The binder covers a patch of β-strands on the Reelin domain of mouse Spondin-1. Polar and hydrophobic side chains sit side by side on these strands, bordered by an acidic loop, a proline-containing loop and a glutamate on a helix.

Target sequence: FSDETLDKVTKSEGYCSRILRAQGTRREGYTEFSLRVEGDPDFYKPGSSYRVTLSAAPPSYFRGFTLIALKENQEGDKEEDHAGTFQIIDEEETQFMSNCPVAVTESTPRRRTRIQVFWIAPPTGTGCVILKASIVQKRIIYFQDEGSLTKKLCEQDPTLDGVTDR

Starting nanobody: EVQLVESGGGLVQPGGSLTLSCAASGFPFSETQAAWYRQAPGKKRELVAGIGVGGGTFYMDSVKGRFTISRDNAKNSVYLQMNSLRAEDTAVYYCATYSIRPAGSGRYTPRLKLWGQGTLVTVSS

Here is the predicted structure of the unmutated complex.
């Protein structure tokens, strides 16, 4: 759970933050945590859905997390900086963040190694989107990086598809 | 008033089919993400299928290939076509919607989560 409803207090992140004050201790999670999109695509088709998994390699675990989808080159301090929408699969594990409803967070403080949600891609014209996660393991310790906790997807150009459905 | 009303549940034999309907009123349905959830006796409520504002669909693995979700924005309705039904599909099925911000707006909008009262589907030999 969030200890505070002070979104946007973490300057370095510029988005809905659950870390109180900007003095939270940041760690890199390259070997322990991963954010994956099923099929590992480089592109998204507007309006399509994608299964997104945030996981910890055993024996690592997490209790909390924040998952967002940012338009490329946005700081994420405004709602319009985000693209697409998430869909909750298991309400006992994940929920929308009450003070930042574009974000997904944990429903309980239990130890977990995995969560899943769907992400519904935005309409045509949005461009590239970066799915990004922060892991919170202790109230002031969090993991965030530009590698294993992010996934960039760019809009698929329908004129370059080459594959037609009927 | 704001509401979702499910219909179409009933008793069906294994291998049979049903179509569930969910009629929405009192809000801009075309701007919402809709989904079907189900709850079997003694189990938690689980996602079944959903459909986004732009028509993109998603399905849990347990129903892929057997269920089809669709929407008709002119009728403010979402449907779940259920084929090849199995005993484990027995549950109360709930329609749910989530409001999203208007396209191009970018303004912060709290999500509204709305549930129907549910419709019972029983698959029994």
């Amino acid at each position: 759970f969030s200890d505070e409803t002070l979104d946007k207090v973490t300057k370095s992140e510029g988005y809905c933050s659950r870390i109180l004050r900007a003095q939270g201790t940041r760690r890199e999670g390259y070997t322990e945590f991963s954010l994956r999109v099923e099929g590992d695509p480089d592109f998204y088709k507007p309006g399509s859905s994608y299964r997104v998994t945030l996981s910890a390699a055993p024996p690592s675990y997490f209790r909390g997390f924040t998952l967002i989808a940012l338009k490329e080159n946005q700081e994420g301090d405004k709602e319009e900086d985000h693209a697409g929408t998430f869909q909750i699969i298991d309400e006992e594990e994940t929920q929308f963040m009450s003070n930042c409803p574009v974000a997904v967070t944990e429903s309980t403080p239990r130890r977990r190694t995995r969560i899943q949600v769907f992400w519904i891609a935005p309409p045509t014209g949005t461009g590239c989107v970066i799915l990004k996660a922060s892991i919170v393991q202790k109230r002031i310790i969090y993991f965030q990086d530009e590698g294993s906790l992010t996934k960039k997807l760019c809009e698929q150009d329908p004129t370059l598809d080459g594959v037609t459905d009927r | 008033e704001v509401q979702l009303v499910e219909s179409g549940g009933g008793l069906v034999q294994p291998g049979g089919s049903l179509t569930l309907s969910c009629a929405a009123s009192g809000f801009p349905f075309s701007e919402t993400q809709a989904a079907w959830y189900r709850q079997a006796p003694g189990k938690k409520r689980e996602l079944v299928a959903g459909i986004g504002v732009g028509g993109g669909t998603f399905y849990m693995d347990s129903v892929k290939g057997r269920f089809t979700i669709s929407r008709d924005n002119a009728k403010n309705s979402v449907y779940l076509q259920m084929n090849s039904l199995r005993a484990e599909d027995t549950a109360v099925y709930y329609c749910a919607t989530y409001s999203i911000r208007p396209a191009g707006s970018g303004r912060y909008t709290p999500r509204l989560k709305l549930w129907g009262q549910g419709t019972l589907v029983t698959v029994s030999s």

The structures and every verdict on binding here come from computation, not experiment. Residues are numbered sequentially along each chain, not by an antibody scheme.

At the start, the nanobody leans heavily on its framework. Its L47 and M60 cover target I89 and F118, while its K44, R45 and D61 pair with target D90, E91 and R51. From the binder's loops, Q33 and F58 reach the strands around target Q87.

Trial 1, F58→W/R101→N/Y108→G, scores level with the start, which remains the working design. In CDR2, tryptophan gains a hydrogen bond to target Q87 but leaves target S49 and F118. In CDR3, position 101 stays peripheral, and glycine gives up tyrosine's contacts with target E79 and C100. The pose shifts, and gains may offset losses.

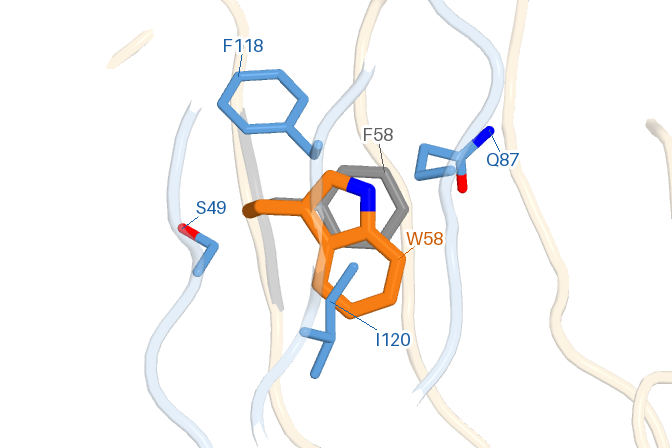
F58→W beside target S49, Q87, F118 and I120, with the old side chain gray (overlaid on the new pose), the new one orange and the target blue. Each close-up shows one of several predicted models, with close polar atoms joined by dashes; the text goes by what most predictions agree on, which may be fewer bonds.

Trial 2, Q33→L/Y98→V/R107→K, is predicted to be very harmful. Leucine in CDR1 cannot reproduce glutamine's hydrogen bonds to target T85, Q87 and the F86 backbone, and valine removes the CDR3 ring lying against target F96. No reliable binding geometry emerges, so these are only plausible causes.

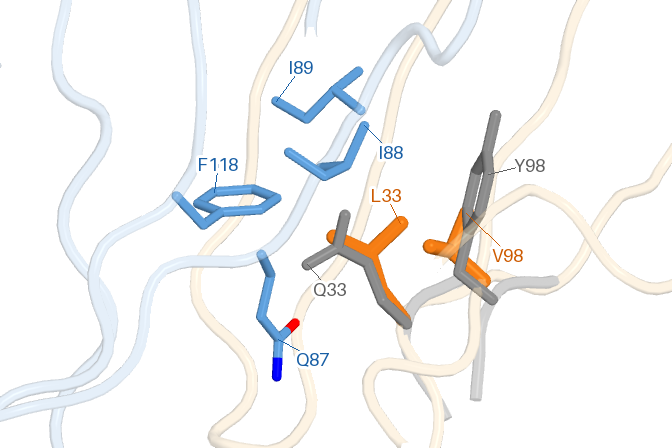
Q33→L/Y98→V with target Q87, I88, I89 and F118.

Trial 3, G56→L, is predicted to be probably harmful. This CDR2 glycine only grazes target G47, yet the mutant cannot be placed with confidence. The loop may need glycine's flexibility or lack room for leucine, though the contacts do not settle it.

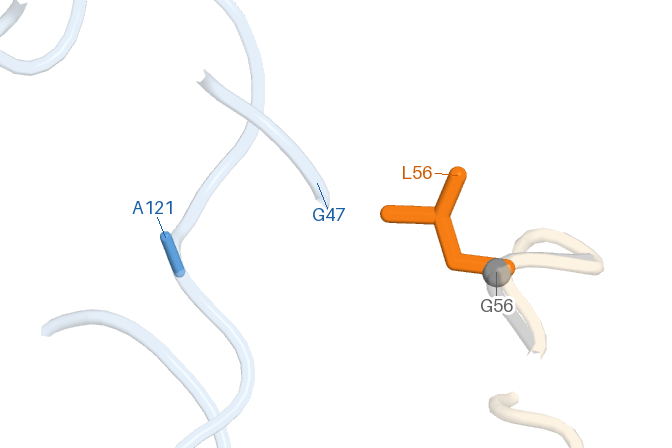
G56→L with target G47 and A121.

Trial 4, P28→T, is predicted to be harmless but is not kept. Neither CDR1 residue holds a target contact. The pose shifts, and binder K44 trades its salt bridge with target D90 for bridges to E92 and E93.

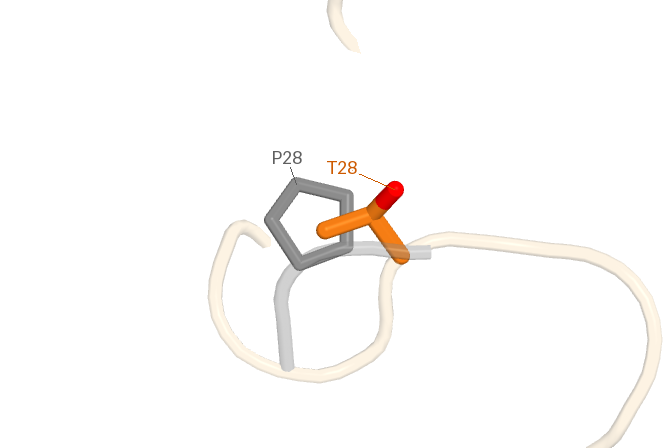
P28→T, with no target residue close enough to show.

Trial 5, Q33→T/Y98→V/R111→V, scores far below the working design. Short, branched side chains replace those that reached target T85, Q87, F96 and P101. The docking becomes uncertain, and no single mutation can be blamed.

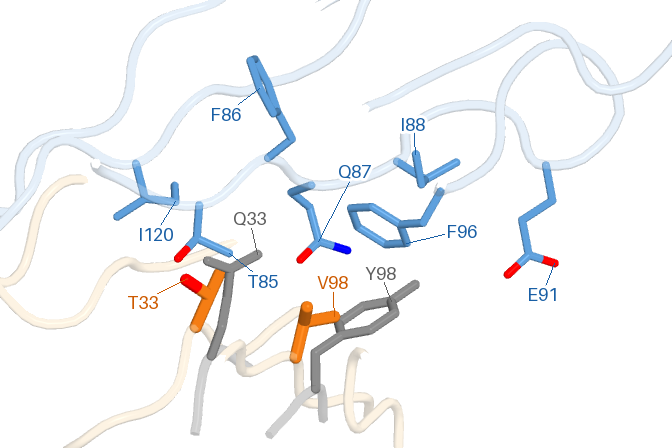
Q33→T/Y98→V with target T85, Q87, F96 and I120.

In trial 6, G54→L/Y98→R/S99→L, the modelled interaction gets stronger, and all three mutations are carried forward. In a shifted pose, leucine gives CDR2 a new hydrophobic contact with target P123. R98 still lies against target F96 and also hydrogen-bonds to the target P101 backbone, a double role suited to arginine's long stem and polar tip. Binder L99, like the serine, makes no lasting contact.

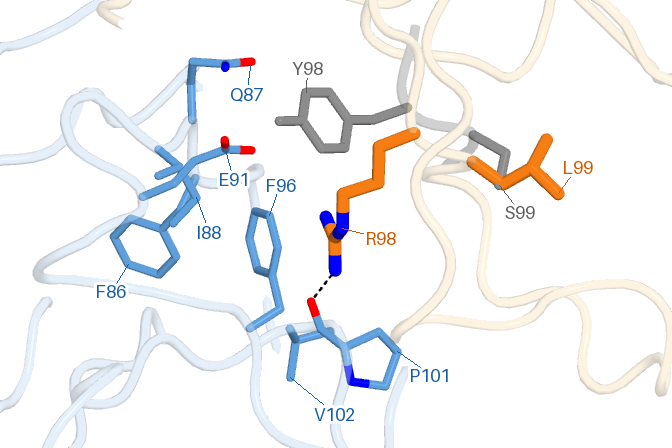
Y98→R/S99→L with target F96, P101 and V102.

Trial 7, F58→Y/R98→T/I100→L, scores below the new working design. Tyrosine keeps the ring's contacts and adds a hydrogen bond to target Q87, but threonine loses target F96 and P101, and leucine only brushes target T85. As the pose moves, binder Q33 also loses hydrogen bonds. These losses seem to outweigh the gains.

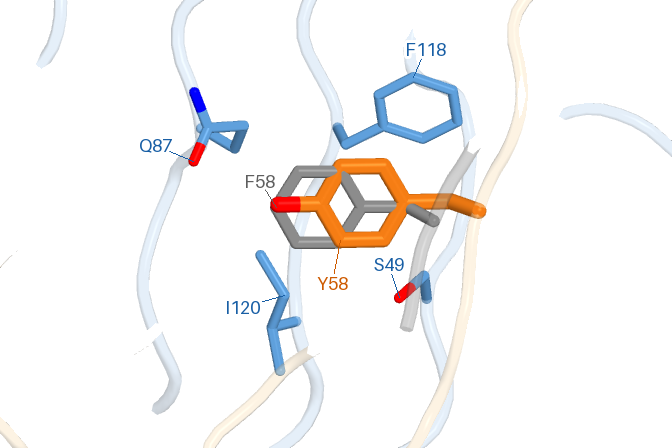
F58→Y with target S49, Q87, F118 and I120.

With Q33→E/P102→H/R111→M in trial 8, the modelled interaction gets weaker. In CDR3, histidine gains a hydrogen bond to target E79 and methionine settles against target F96 and P101. Glutamate keeps the bond to target T85 but loses those to Q87 and the F86 backbone, perhaps because a carboxylate cannot donate hydrogen bonds.

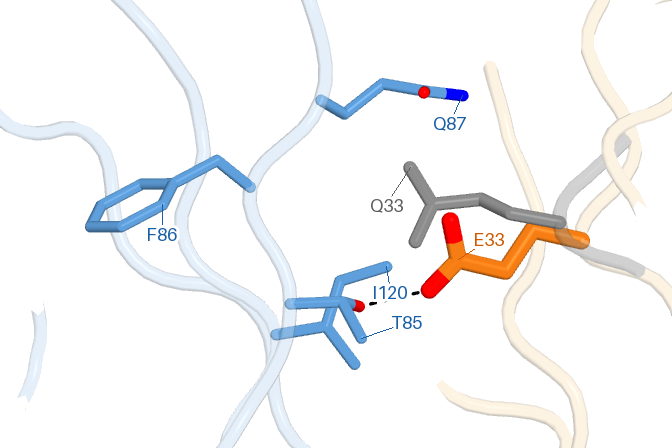
Q33→E with target T85, F86, Q87 and I120.

Trial 9, Q33→L/A35→Q/P110→F, is predicted to be severely harmful. It removes the amide at 33 and enlarges residues that sat just within reach of target Q87 and P101. Lost hydrogen bonds or crowding could be responsible, but there is no trustworthy pose to check.

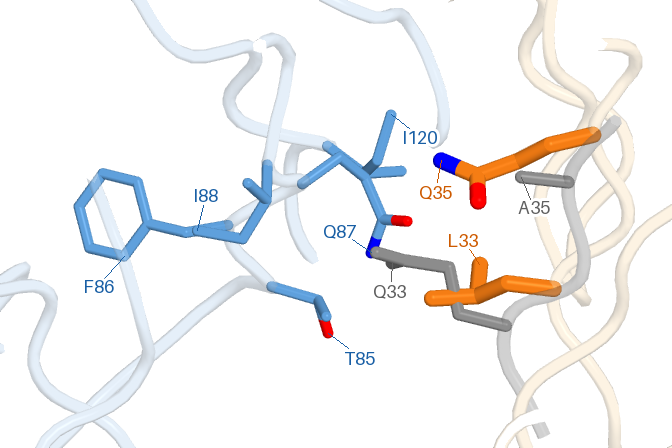
Q33→L/A35→Q with target T85, Q87, I88 and I120.

Trial 10, F58→Q, scores below the working design. Glutamine hydrogen-bonds to target S49 and still touches F118 and I120, but no longer covers Q87. Binder Q33 also loses its bonds to target T85 and Q87, suggesting that the ring helps organize this patch.

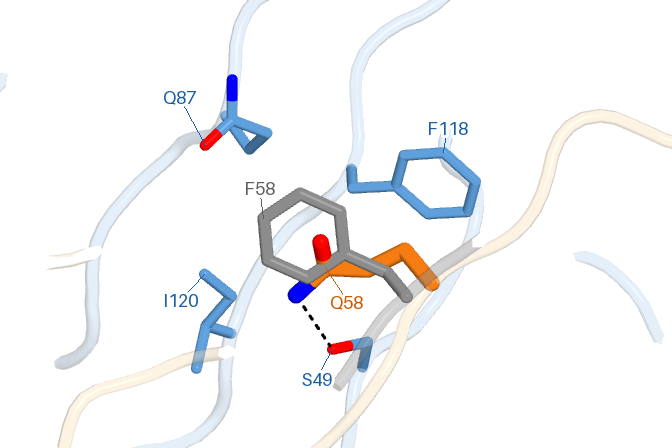
F58→Q with target S49, Q87, F118 and I120.

In trial 11, Q33→N, the modelled interaction gets much stronger, and the mutation is kept. Asparagine, one methylene shorter, retains the hydrogen bond to target T85 and rests against target I120, while dropping the bonds to Q87 and the F86 backbone. A compact amide may fit more comfortably, though the contacts alone do not explain so large a gain.

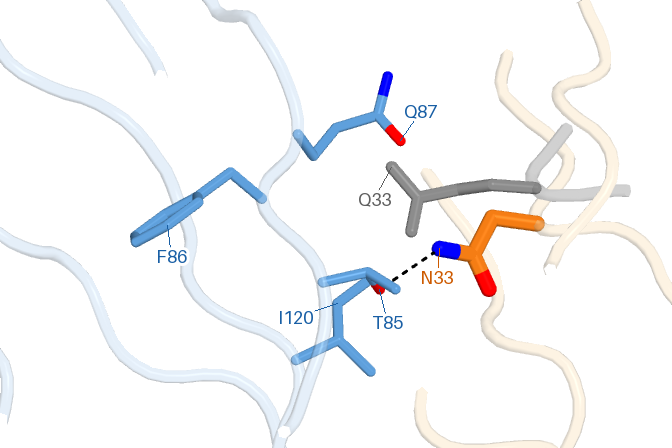
Q33→N with target T85, F86, Q87 and I120.

Trial 12, E31→N/I100→Y/A103→S, is predicted to be harmful. Binder positions 31 and 103 make little or no contact, while tyrosine abandons isoleucine's place against target T85. Binder R101 gains a salt bridge to target E4, which apparently does not offset this and the lost bridge from binder R45 to target E91.

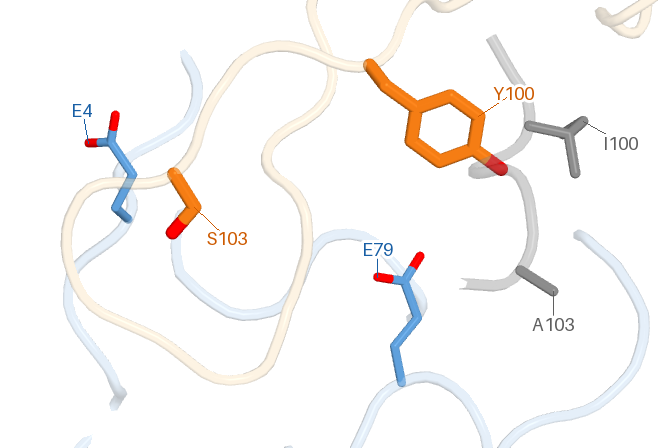
I100→Y/A103→S with target E4 and E79.

Trial 13, A34→M/G52→S/R101→Y, scores above the working design and replaces it. Serine gives CDR2 a hydroxyl that bonds to the target G47 backbone. Binder M34 and Y101 have no stable target contact, so any contribution is probably indirect. Binder T109 gains a backbone bond to target E79, while binder N33 and I100 let go of target T85. The credit belongs to the set.

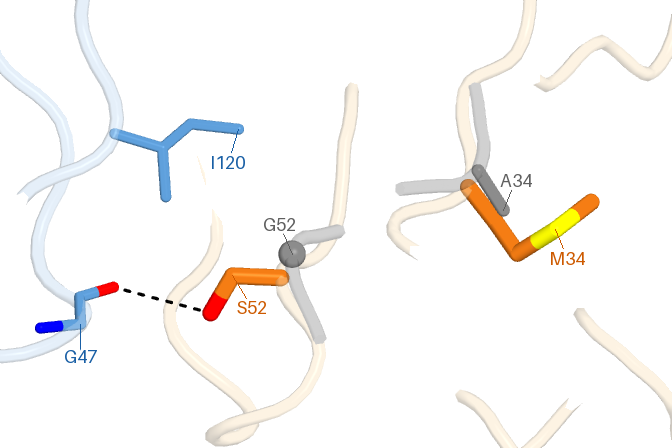
G52→S/A34→M with target G47 and I120.

Trial 14, G56→N/R107→K/T109→R, leaves the modelled interaction about as strong and is not adopted. Asparagine lies against target G47 and S48, so glycine is not essential at 56. Lysine stays peripheral. Arginine keeps the backbone bond to target E79 and replaces threonine's side-chain hydrogen bond with a salt bridge, but binder Y37 and R98 lose some packing.

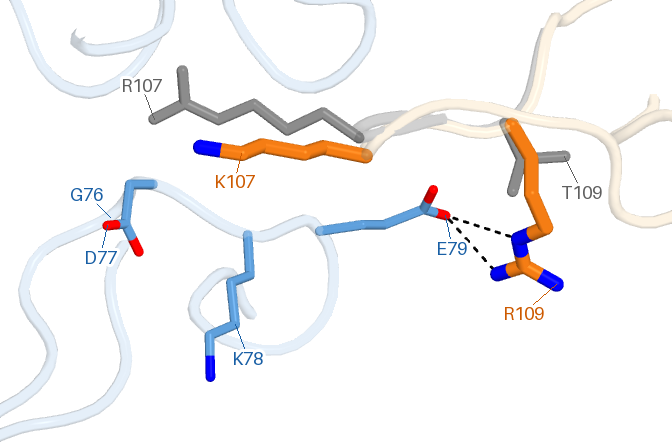
T109→R/R107→K with target D77, K78 and E79.

Trial 15, P28→T/R98→E/T109→P, is predicted to be harmful. Position 28 remains out of contact. Glutamate still touches target F96 but loses the bond to the P101 backbone, and proline, with neither a backbone NH nor a hydroxyl, loses threonine's bonds to target E79. Removing these CDR3 donors is the likely cost.

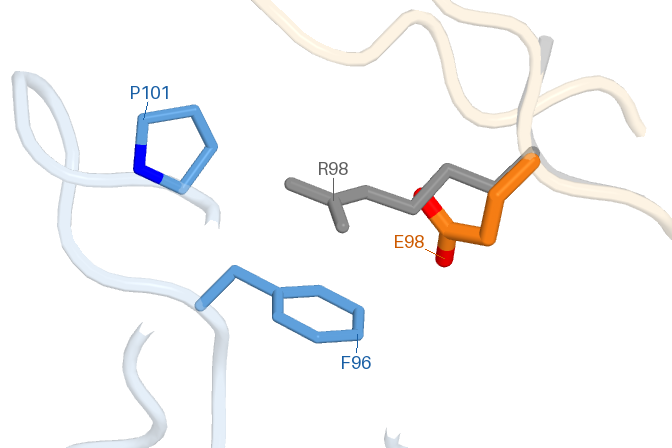
R98→E with target F96 and P101.

Trial 16, F58→N, is predicted to be harmless, and the working design keeps phenylalanine. Asparagine gives up packing against target Q87 and I120 but hydrogen-bonds to both S49 and Q87. Glutamine here did not engage target Q87, which may explain the difference, although it was tried in an earlier design.

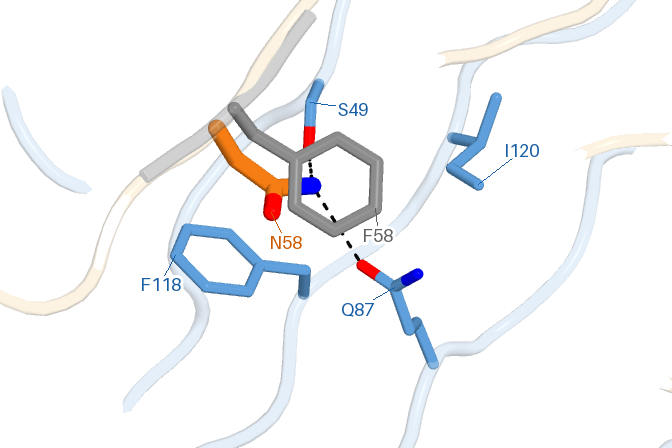
F58→N with target S49, Q87, F118 and I120.

In trial 17, N33→Q/R107→N/T109→H, the modelled interaction gets much weaker. Glutamine recovers its bonds to target T85 and Q87, but the pose shifts, binder Y37 loses target I88, and both mutated CDR3 positions leave target E79. This fits the earlier preference for asparagine without isolating it.

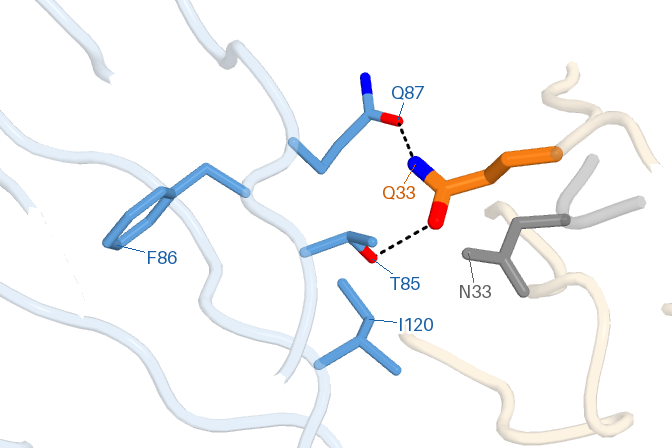
N33→Q with target T85, F86, Q87 and I120.

Trial 18, R98→E/L99→R/P102→G, scores far below the working design. Of the replaced residues, only R98 held the target, at F96 and P101, while the other mutations could alter the shape of CDR3. With no dependable pose, the cause stays open.

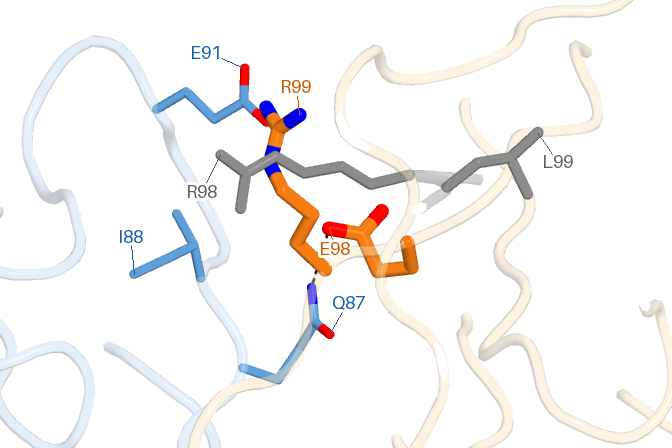
R98→E/L99→R with target Q87, I88 and E91.

Trial 19, S52→H/R98→W/T109→R, is predicted to be very harmful. Bulky rings replace side chains that bonded to the target backbone at G47 and P101, and no convincing complex results. Since T109→R was tolerated in trial 14, the rings are the likelier cause.

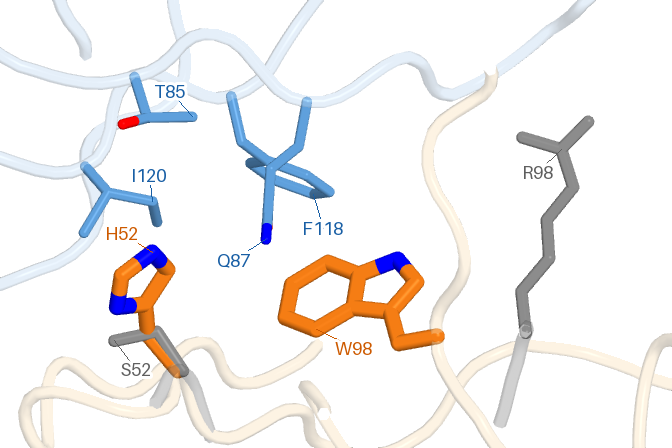
R98→W/S52→H with target T85, Q87, F118 and I120.

The best design is that of trial 13, which carries Q33→N/A34→M/G52→S/G54→L/Y98→R/S99→L/R101→Y. It scores far above the start and has a confidently predicted interface.

Final nanobody: EVQLVESGGGLVQPGGSLTLSCAASGFPFSETNMAWYRQAPGKKRELVAGISVLGGTFYMDSVKGRFTISRDNAKNSVYLQMNSLRAEDTAVYYCATRLIYPAGSGRYTPRLKLWGQGTLVTVSS

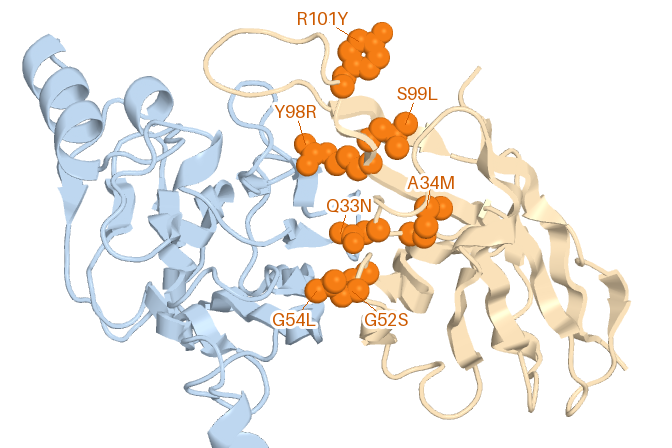
The final complex, with the target pale blue, the binder pale orange and the side chains that differ from the start as orange spheres.

The predictions favor a binder that covers the target's strands and meets its acidic edge with positive charge. Binder Y37, L47 and M60 lie over target Q87, I88, I89 and F118. Binder K44, R45 and K113 pair with target D90 and E91, and binder D61 with target R51, although none of these positions was varied.

In the binder's loops, the clearest preference is asparagine over glutamine at 33, beside target I120. Position 58 does well with phenylalanine or asparagine, both of which engage target Q87. With support only from combined mutations, the predictions also favor a small hydrogen-bond donor at 52 and leucine at 54 near target G47, arginine at 98 against target F96 and P101, and a residue at 109 that can hydrogen-bond to target E79. They disfavor glutamine at 58, probably leucine at 56, and combinations that put leucine, threonine or glutamate at 33 or remove the arginine at 98. Extra hydrogen bonds alone are a poor guide to predicted strength on this surface.